Q: The target is the SAM-dependent chlorinase/fluorinase from Candidatus Verstraetearchaeota.

Target sequence: MIVTLTTDFGGHYVGIMKGVIKRIAPTAEVIDLGTDVQPFDVKGGAFVLYSSYKYFPLGTVHVAVVDPGVGSERRAIAVRSRNYYFVGPDNGVLIPAAREDGVVEMREISNRELFLEDISSTFHGRDIFSPVAAFLANGGEFEKVGGKVEIVKDLEFFREVSEGRAEGEVLFVDRFGNLVTSLIEGDLAEKECVIEFEGKRLRARHARTYSEGREGEILIIKGSSGHYEISVREGSAKEVTGLGVGRRFAVLDP

Starting nanobody, numbered sequentially along the chain: QVQLVESGGGMVQPGGSLRLSCAASGFTFSFYRMSWVRRAPGKGPEWVSDIYPYGGPTYYADSVKGRFTISRDNAKNTLYLQMNSLKPEDTALYYCVKINDWSIGGKESWGQGTQVTVSS

Predicted structure:
């Protein structure tokens, strides 16, 4: 059984989560899905999970720990979908992926027998989510994690498309400064376009590949996730535009 | 309260077989790794075998591999040890042990043990 980790932290904190999982489920394979999500960036974490979850074997347990509300009133939840389990905070991070796969059942993670004995107020990834994920990866019964819930916090990616205008938001900034957006195939019709944000207008080109642009040219390219990315040929779209996660923009026909 | 009650021990000749049982109560049996540990006369405790929850992996000490089989029945909250081809050096007090892997340090709860004696 595979457990994946999507986190807004890295380093030894991820290593500790893996250690906890392996103590409880020694045959589980633990895979870092995305440990470079920006701190507190629930939407970025949701996008990483959403764009990646389906490439894993049936029954994989997907853990997402992007948890600005740790130690507060927010619930810990587990979601059983058609093909997978999702484990994390009730803040929307799990929901785009779980909804796409088809939600079957949701539970609050409330069975303290499945938590580490001593629980910190700051690291539920170690103390709650890791041990519960290990329990599920061992073949533990989903209903044992806690009581059924019908309503959880939702999260949607902003996208509004009309004739000649596609409005989206930046969901993720990769390590090269490319801006992964909420826009998808079919949202853009023209090869020449204008990116409009915060009173600025920048010329851009809807291209198939990076090599179609000249050095420094702003490109809009459909990435491997099926989402459009704003890129700069041999440069950083983040630096050129100043856009980051959660910032909205429009792509207009010329 | 955790309770572990071992049974099935006794005297047997070399080459014989015994089946040990451990009745568990006071905790959710199916959640926990279970272990058999033995203590021979004049010796410290020796780990014999582990079984992980949900029919998970089993592990054995080299001295018992191929002769002993650990198993569990979660519906009956019972741990078993099938001991075949018994040898005089298997003579010991056999303990059923609950291992709490959710507790750092692996807290253990022990039964009172059941005596196995292998002699001609």
């Amino acid at each position: 059984m595979i457990v994946t980790l999507t986190t807004d932290f890295g380093g030894h904190y991820v290593g500790i989560m893996k250690g906890v999982i392996k103590r409880i489920a020694p045959t589980a394979e633990v895979i870092d899905l995305g440990t470079d999500v920006q701190p507190f960036d629930v939407k970025g974490g949701a996008f990483v999970l959403y764009s990646s979850y389906k490439y894993f074997p049936l029954g994989t347990v997907h853990v997402a720990v992007v948890d600005p509300g740790v130690g507060s009133e927010r619930r810990a939840i587990a979601v059983r979908s058609r093909n997978y389990y999702f484990v994390g905070p009730d803040n929307g991070v799990l929901i785009p992926a779980a909804r796409e796969d088809g939600v079957v059942e949701m539970r609050e993670i409330s069975n303290r027998e499945l938590f580490l004995e001593d629980i910190s107020s700051t690291f539920h990834g170690r103390d709650i989510f890791s041990p519960v994920a290990a329990f599920l990866a061992n073949g533990g019964e989903f209903e044992k994690v806690g009581g059924k819930v019908e309503i959880v916090k939702d999260l949607e990616f902003f996208r509004e498309v009309s004739e000649g205008r596609a409005e989206g938001e930046v969901l993720f900034v990769d390590r090269f400064g490319n801006l992964v957006t909420s826009l998808i195939e079919g949202d853009l019709a023209e090869k020449e376009c204008v990116i409009e944000f915060e009173g600025k207008r920048l010329r851009a080109r809807h291209a198939r590949t990076y090599s179609e642009g000249r050095e420094g040219e702003i490109l809009i390219i459909k990435g491997s996730s099926g989402h459009y990315e704003i890129s700069v040929r041999e440069g950083s779209a983040k630096e050129v535009t100043g856009l980051g996660v959660g910032r909205r923009f429009a792509v207009l026909d010329p | 309260q955790v309770q572990l009650v071992e049974s099935g021990g006794g005297m047997v000749q070399p080459g014989g077989s015994l089946r040990l049982s451990c009745a568990a109560s006071g905790f959710t049996f199916s959640f926990y790794r279970m272990s058999w540990v033995r203590r021979a006369p004049g010796k410290g405790p020796e780990w014999v075998s582990d079984i992980y929850p949900y029919g998970g992996p089993t592990y054995y000490a080299d001295s018992v591999k191929g002769r002993f089989t650990i198993s569990r029945d979660n519906a009956k909250n019972t741990l078993y040890l099938q001991m075949n081809s018994l040898k005089p050096e298997d003579t010991a007090l056999y303990y059923c042990v609950k291992i709490n892997d959710w507790s750092i340090g692996g807290k253990e709860s022990w039964g009172q043990g059941t005596q196995v004696t292998v002699s001609s």

A: Every structure and effect on binding described here comes from computation, not from experiment.

Q: What does S103W do in the binder's CDR3?

A: It underperforms the start in silico. Ser103 hydrogen-bonds to target Glu117 and, through its backbone, to target Arg23. Tryptophan may be too bulky for this polar spot, though the variant cannot be placed reliably.

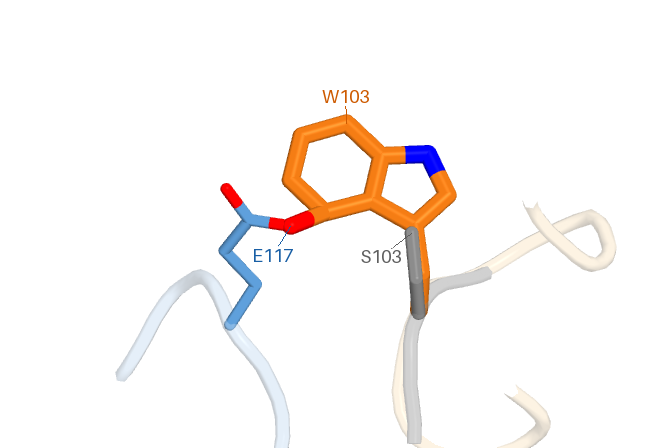
S103W beside target Glu117, with the old side chain gray, the new one orange and the target blue. Each close-up shows one of several predicted models, with close polar atoms joined by dashes; the text counts only contacts that most of the models share.

Q: How about P53Y+W102Y+G105Y, across CDR2 and CDR3?

A: The modelled interaction gets weaker. Binder Trp102 lies against target Ile24, Leu114, Phe115 and Phe135, while Pro53 and Gly105 only graze target Asn138 and Arg23, respectively. With three changes and no dependable pose, none can be blamed individually.

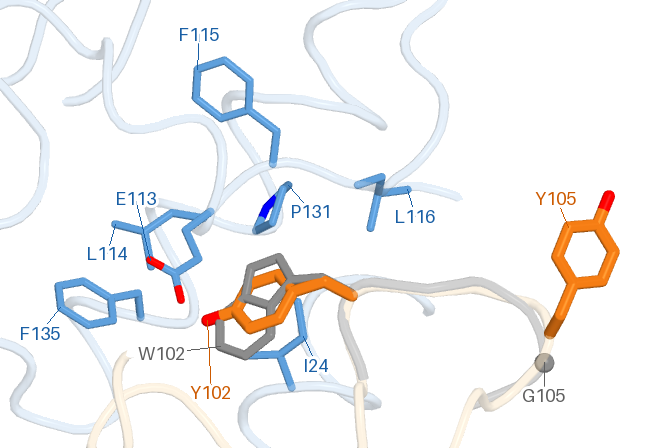
W102Y and G105Y, with target Ile24, Leu114, Phe115 and Phe135.

Q: And W102F alone?

A: It outperforms the start in silico and becomes the working design. Phe102 keeps target Ile24 and Leu114 and adds Pro131, giving up Phe115, Phe135 and hydrogen bonds to the backbones of Leu114 and Glu117. The smaller ring may settle more easily into this hydrophobic patch here, but the contacts alone don't explain the gain.

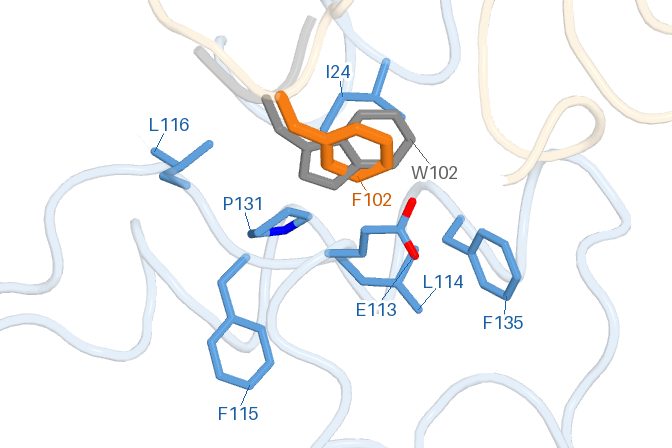
W102F among target Ile24, Leu114, Pro131 and Phe135.

Q: What happens with F31I+P53G+D101A, one change in each CDR?

A: It is far inferior by the score. Binder Phe31 rests on target Glu113, Leu114, Phe135 and Lys144, Asp101 rests on target Ile24, and Pro53 skims target Asn138. Losing the ring or trimming the aspartate could remove support, but the new arrangement is uncertain.

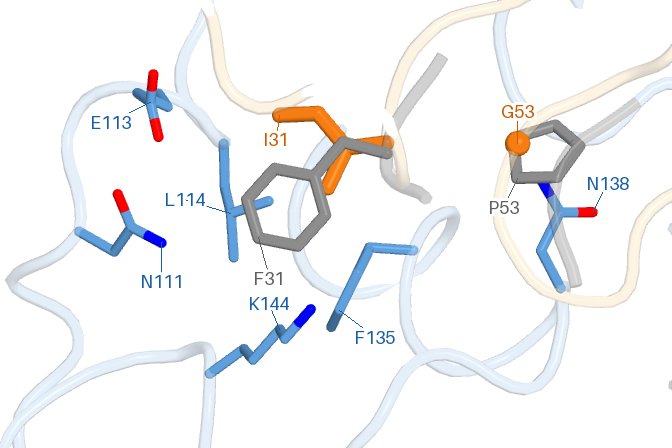
F31I and P53G, with target Glu113, Leu114, Phe135 and Asn138.

Q: How does T28I+Y52K fare?

A: The modelled interaction gets much weaker, with no trustworthy pose. In CDR1, isoleucine lacks the hydroxyl that Thr28 can use to bond with target Glu113. In CDR2, a flexible, charged lysine replaces the Tyr52 ring that lies on target Pro26. Either loss could matter.

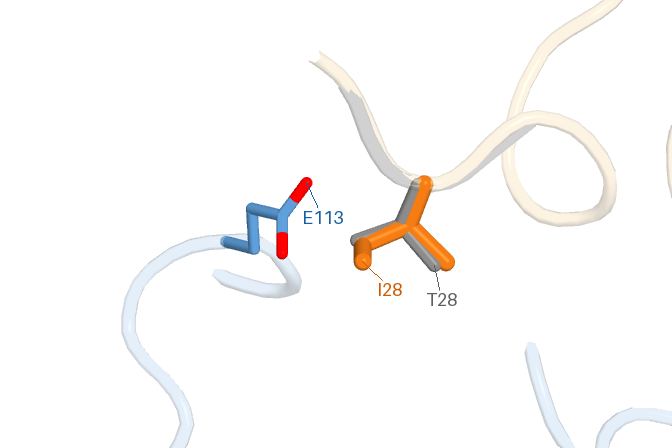
T28I near target Glu113, with the variant laid onto the earlier design's pose.

Q: What about F31M+D101F?

A: This design underperforms badly in silico. Methionine is hydrophobic but lacks the flat face that binder Phe31 offers target Leu114 and Phe135, and a large ring replaces the small, acidic Asp101 beside target Ile24. Both are plausible costs, although the new contacts are unresolved.

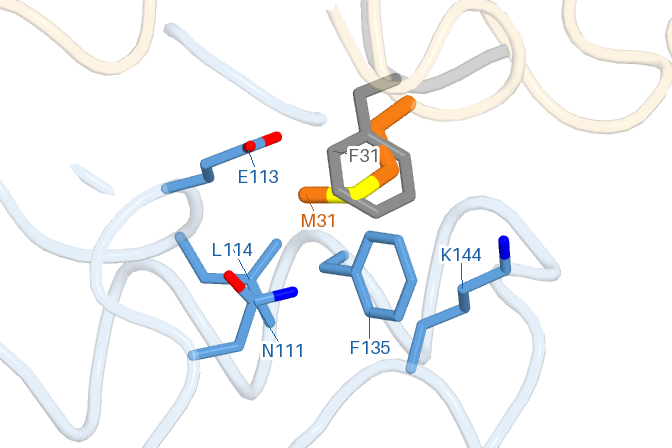
F31M with target Glu113, Leu114, Phe135 and Lys144.

Q: And F31G+I104L?

A: By the score, it is far inferior. Glycine removes the whole Phe31 side chain, whereas leucine is a mild replacement for CDR3's Ile104, which only brushes target Arg23 and Leu116. The missing ring seems the likelier cause, but it isn't isolated and the pose is unclear.

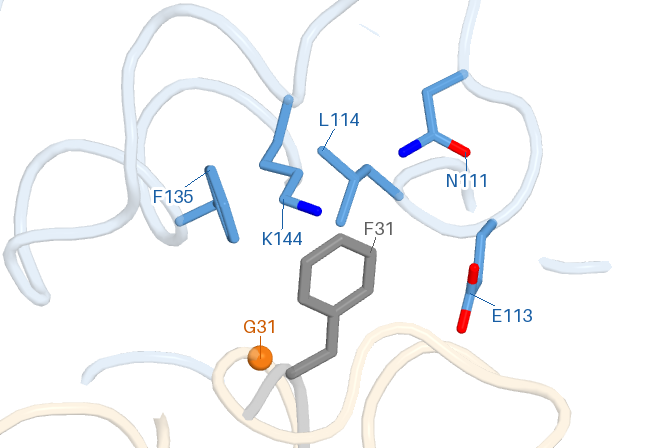
F31G beside target Glu113, Leu114 and Phe135.

Q: What comes of T28I+D101G+G106D?

A: A much weaker modelled interaction, without a settled pose. The binder gives up the Thr28 hydroxyl near target Glu113 and the Asp101 side chain near target Ile24. Gly106 hardly reaches target Arg23, and any attraction an aspartate adds there evidently fails to compensate. Moving a glycine could also reshape CDR3.

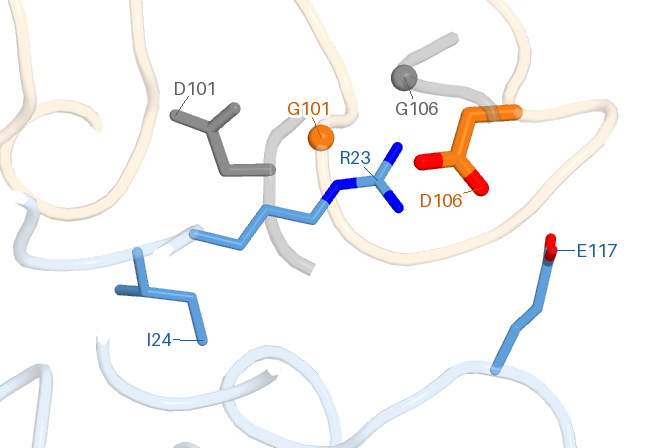
D101G and G106D, with target Arg23, Ile24 and Glu117.

Q: How does Y52L+D101W compare?

A: It underperforms the working design by a wide margin in silico. Leucine replaces binder Tyr52 on target Pro26, and tryptophan greatly enlarges position 101 beside target Ile24. No reliable structure emerges, but hydrophobic character alone seems insufficient for these nonpolar neighbours.

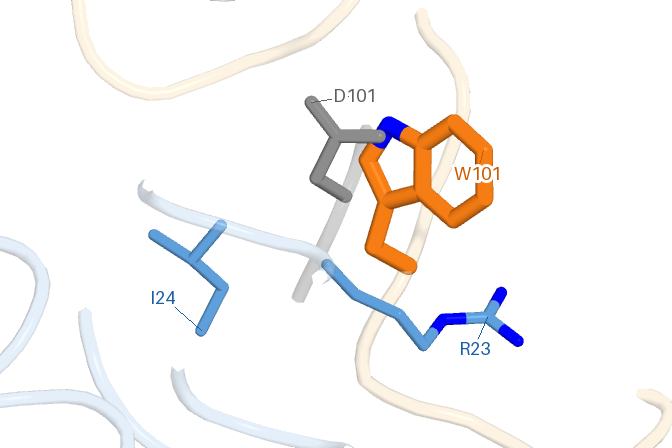
D101W beside target Arg23 and Ile24.

Q: What does F31Y+F102Y do?

A: The modelled interaction gets stronger, making this the working design. Tyr31 still meets target Glu113, Leu114 and Phe135, and trades Lys144 for a hydrogen bond to Asn111. Tyr102 keeps target Ile24, Leu114 and Pro131, adding Phe115 and a backbone bond with Glu117. Elsewhere, binder Lys107 comes against target Glu117, while binder Tyr32 loses its bond to target Glu113. Tyrosine may suit a hydrophobic patch with a polar rim, though neither change earns separate credit.

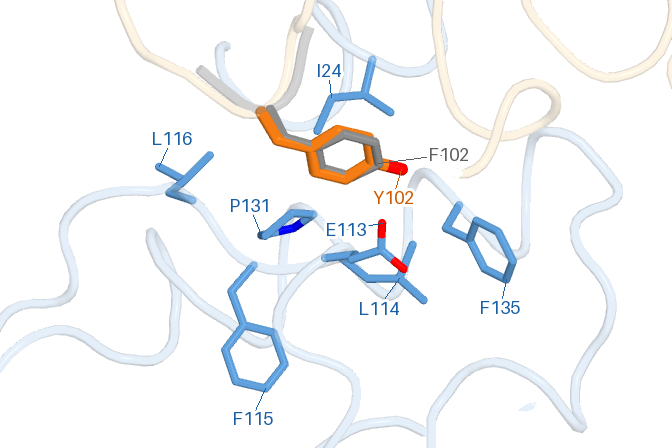
F102Y among target Ile24, Leu114, Phe115 and Pro131.

Q: And D101W by itself?

A: It is far inferior by the score. In the working design, Asp101 touches target Ile24 and its backbone bonds to target Arg23. The variant's placement is uncertain, but this time the cost belongs to one change. Tryptophan may crowd the loop, or the negative charge near the arginine may be missed.

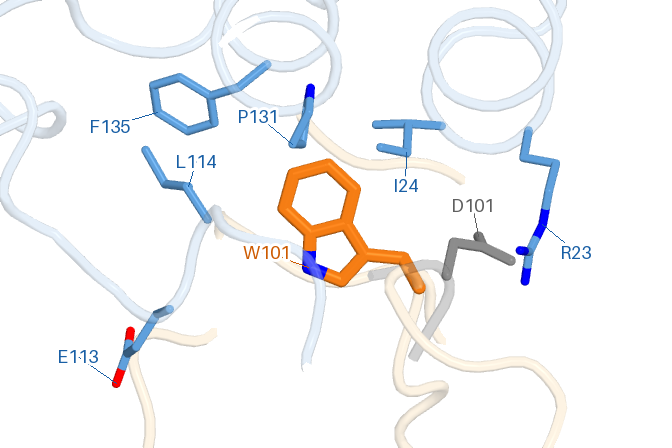
D101W with target Arg23, Ile24, Leu114 and Phe135.

Q: What about Y102W+G105Y?

A: In silico, it underperforms. Trp102 exchanges contact with target Pro131 for a hydrogen bond to the Leu114 backbone. Tyr105 merely grazes target Asp118, as Gly105 did Arg23. Binder Asp101 and Ser103 both lose their backbone bonds to target Arg23, suggesting that the added bulk shifts CDR3.

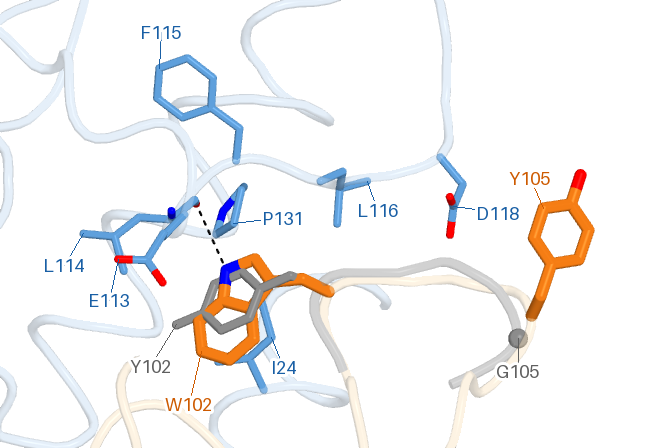
Y102W and G105Y, with target Ile24, Leu114, Phe115 and Asp118.

Q: How does Y52N turn out?

A: The modelled interaction becomes much weaker. Tyr52 sits against target Pro26, which the shorter, polar Asn52 scarcely reaches, and binder Lys107 also leaves target Glu117. Aromatic rings stack well on proline, so this pairing probably helps anchor CDR2.

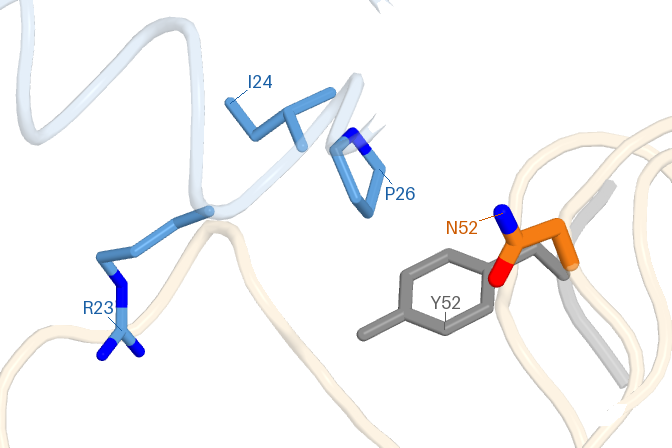
Y52N with target Arg23, Ile24 and Pro26.

Q: What is the result of G55N+Y102W?

A: It underperforms heavily in silico. In CDR2, Gly55 has no consistent partner, and Asn55 only skims target Asn138 and Gly139. Trp102 again swaps target Pro131 for the Leu114 backbone bond, while binder Asp101 and Lys107 lose their packing on target Ile24 and Glu117, respectively. Perhaps these loops cannot accommodate both changes as they stand.

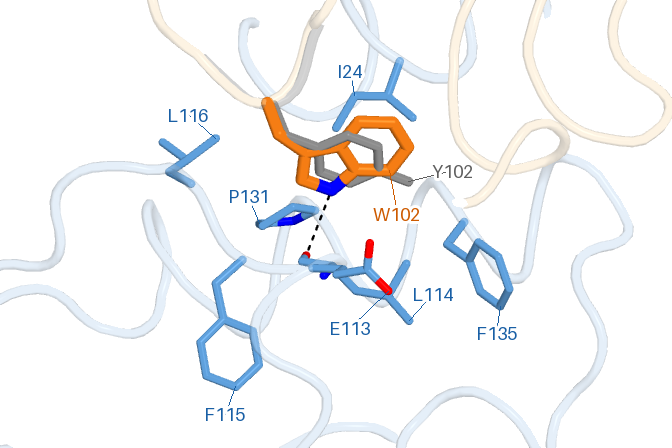
Y102W among target Ile24, Leu114, Phe115 and Pro131.

Q: And Y54F, also in CDR2?

A: It is about level by the score, so the working design keeps Tyr54. Phe54 covers the same target Phe135, Gly139 and Gly140 and adds Asn138, while binder Lys107 slips off target Glu117. The ring appears to matter more than its hydroxyl here.

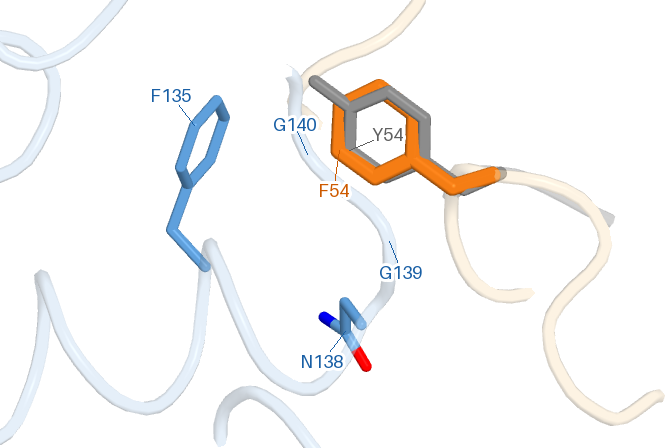
Y54F against target Phe135, Asn138, Gly139 and Gly140.

Q: What happens with Y31F+P53G+Y102W?

A: The modelled interaction is essentially unchanged, and the working design stays. Phe31 loses the bond to target Asn111 and regains Lys144. Unlike Pro53, which has no steady contact, Gly53 bonds through its backbone to target Asn138, as does binder Gly55. Trp102 leaves target Pro131 but gains Phe135 and the Leu114 backbone bond. Binder Tyr32 bonds to target Glu113 again, and Tyr54 reaches target Glu141.

This sequence is simply the start plus P53G, yet it matches a design that outperforms the start in silico. Glycine therefore seems helpful, perhaps by freeing a backbone that proline restrains.

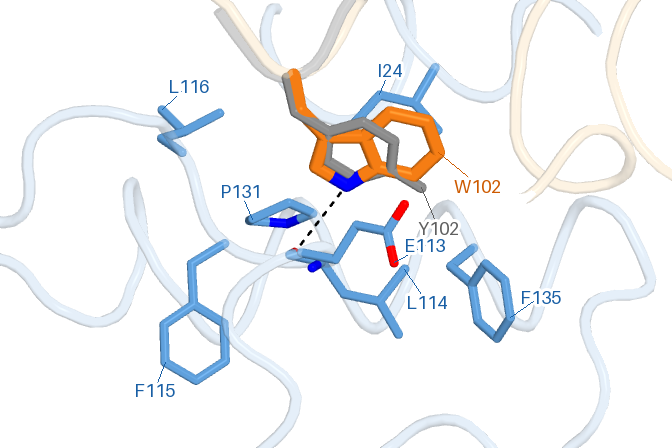
Y102W with target Ile24, Leu114, Phe115 and Phe135.

Q: How about P53G+G55N+Y102W?

A: It is superior by the score and becomes the working design. Positions 53 and 55, previously without steady partners, both make backbone hydrogen bonds to target Asn138. Trp102 trades target Pro131 for Phe135 and bonds to the Leu114 backbone. Binder Tyr32 regains its bond to target Glu113, while Tyr54 and Pro57 add contacts with target Glu141 and Pro26, respectively.

Only P53G separates this design from G55N+Y102W, which does far worse, so glycine makes the difference in this setting. A more flexible CDR2 plausibly lets the loops seat together.

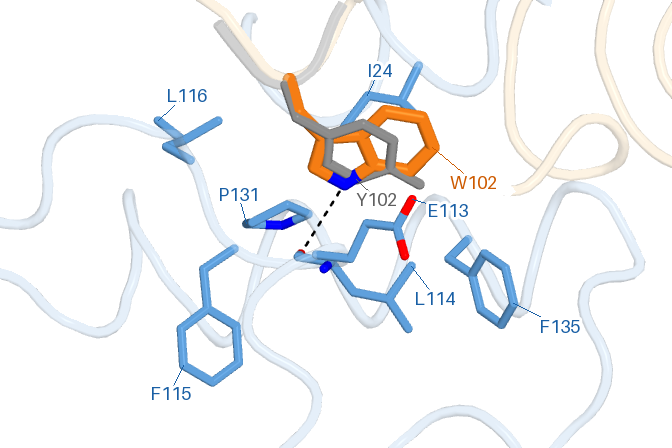
Y102W beside target Ile24, Leu114, Pro131 and Phe135.

Q: Which design is best overall?

A: That one, which far outperforms the start in silico, with moderate confidence in its predicted interface. It carries F31Y+P53G+G55N, position 102 having returned to tryptophan.

Final sequence: QVQLVESGGGMVQPGGSLRLSCAASGFTFSYYRMSWVRRAPGKGPEWVSDIYGYNGPTYYADSVKGRFTISRDNAKNTLYLQMNSLKPEDTALYYCVKINDWSIGGKESWGQGTQVTVSS

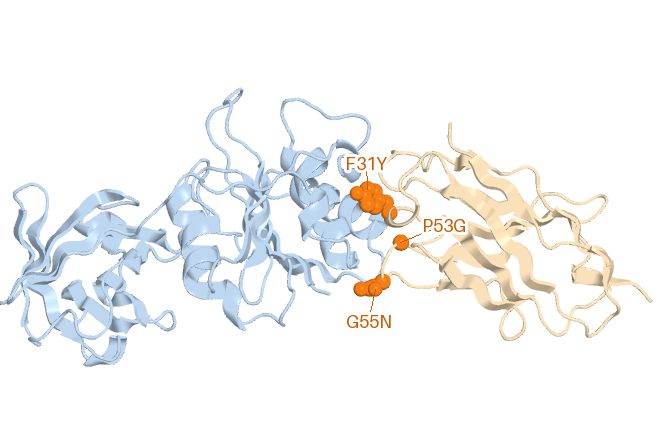
The whole final complex, with the target pale blue, the binder pale orange and side chains that differ from the start as orange spheres.

Q: What does this target want from a binder?

A: The predictions favor aromatic side chains at four binder positions: 31 on target Leu114 and Phe135, 52 on Pro26, 54 on Phe135, Gly139 and Gly140, and 102 on Ile24 and Leu114. Tyrosine at 31 also reaches target Asn111, phenylalanine is tolerated at 54, and the preferred ring at 102 seems to depend on the surrounding loops.

Around those rings, they favor hydrogen bonds: binder Thr28 and Tyr32 to target Glu113, a flexible Gly53 and nearby Asn55 to target Asn138, and small, polar Asp101 and Ser103 to target Arg23, with Ser103 also engaging target Glu117. They argue against tryptophan at 101 or 103 and a short polar residue at 52. Less certainly, since these changes only occur alongside others, they also disfavor losing the ring at 31, isoleucine at 28 and tyrosine at 105.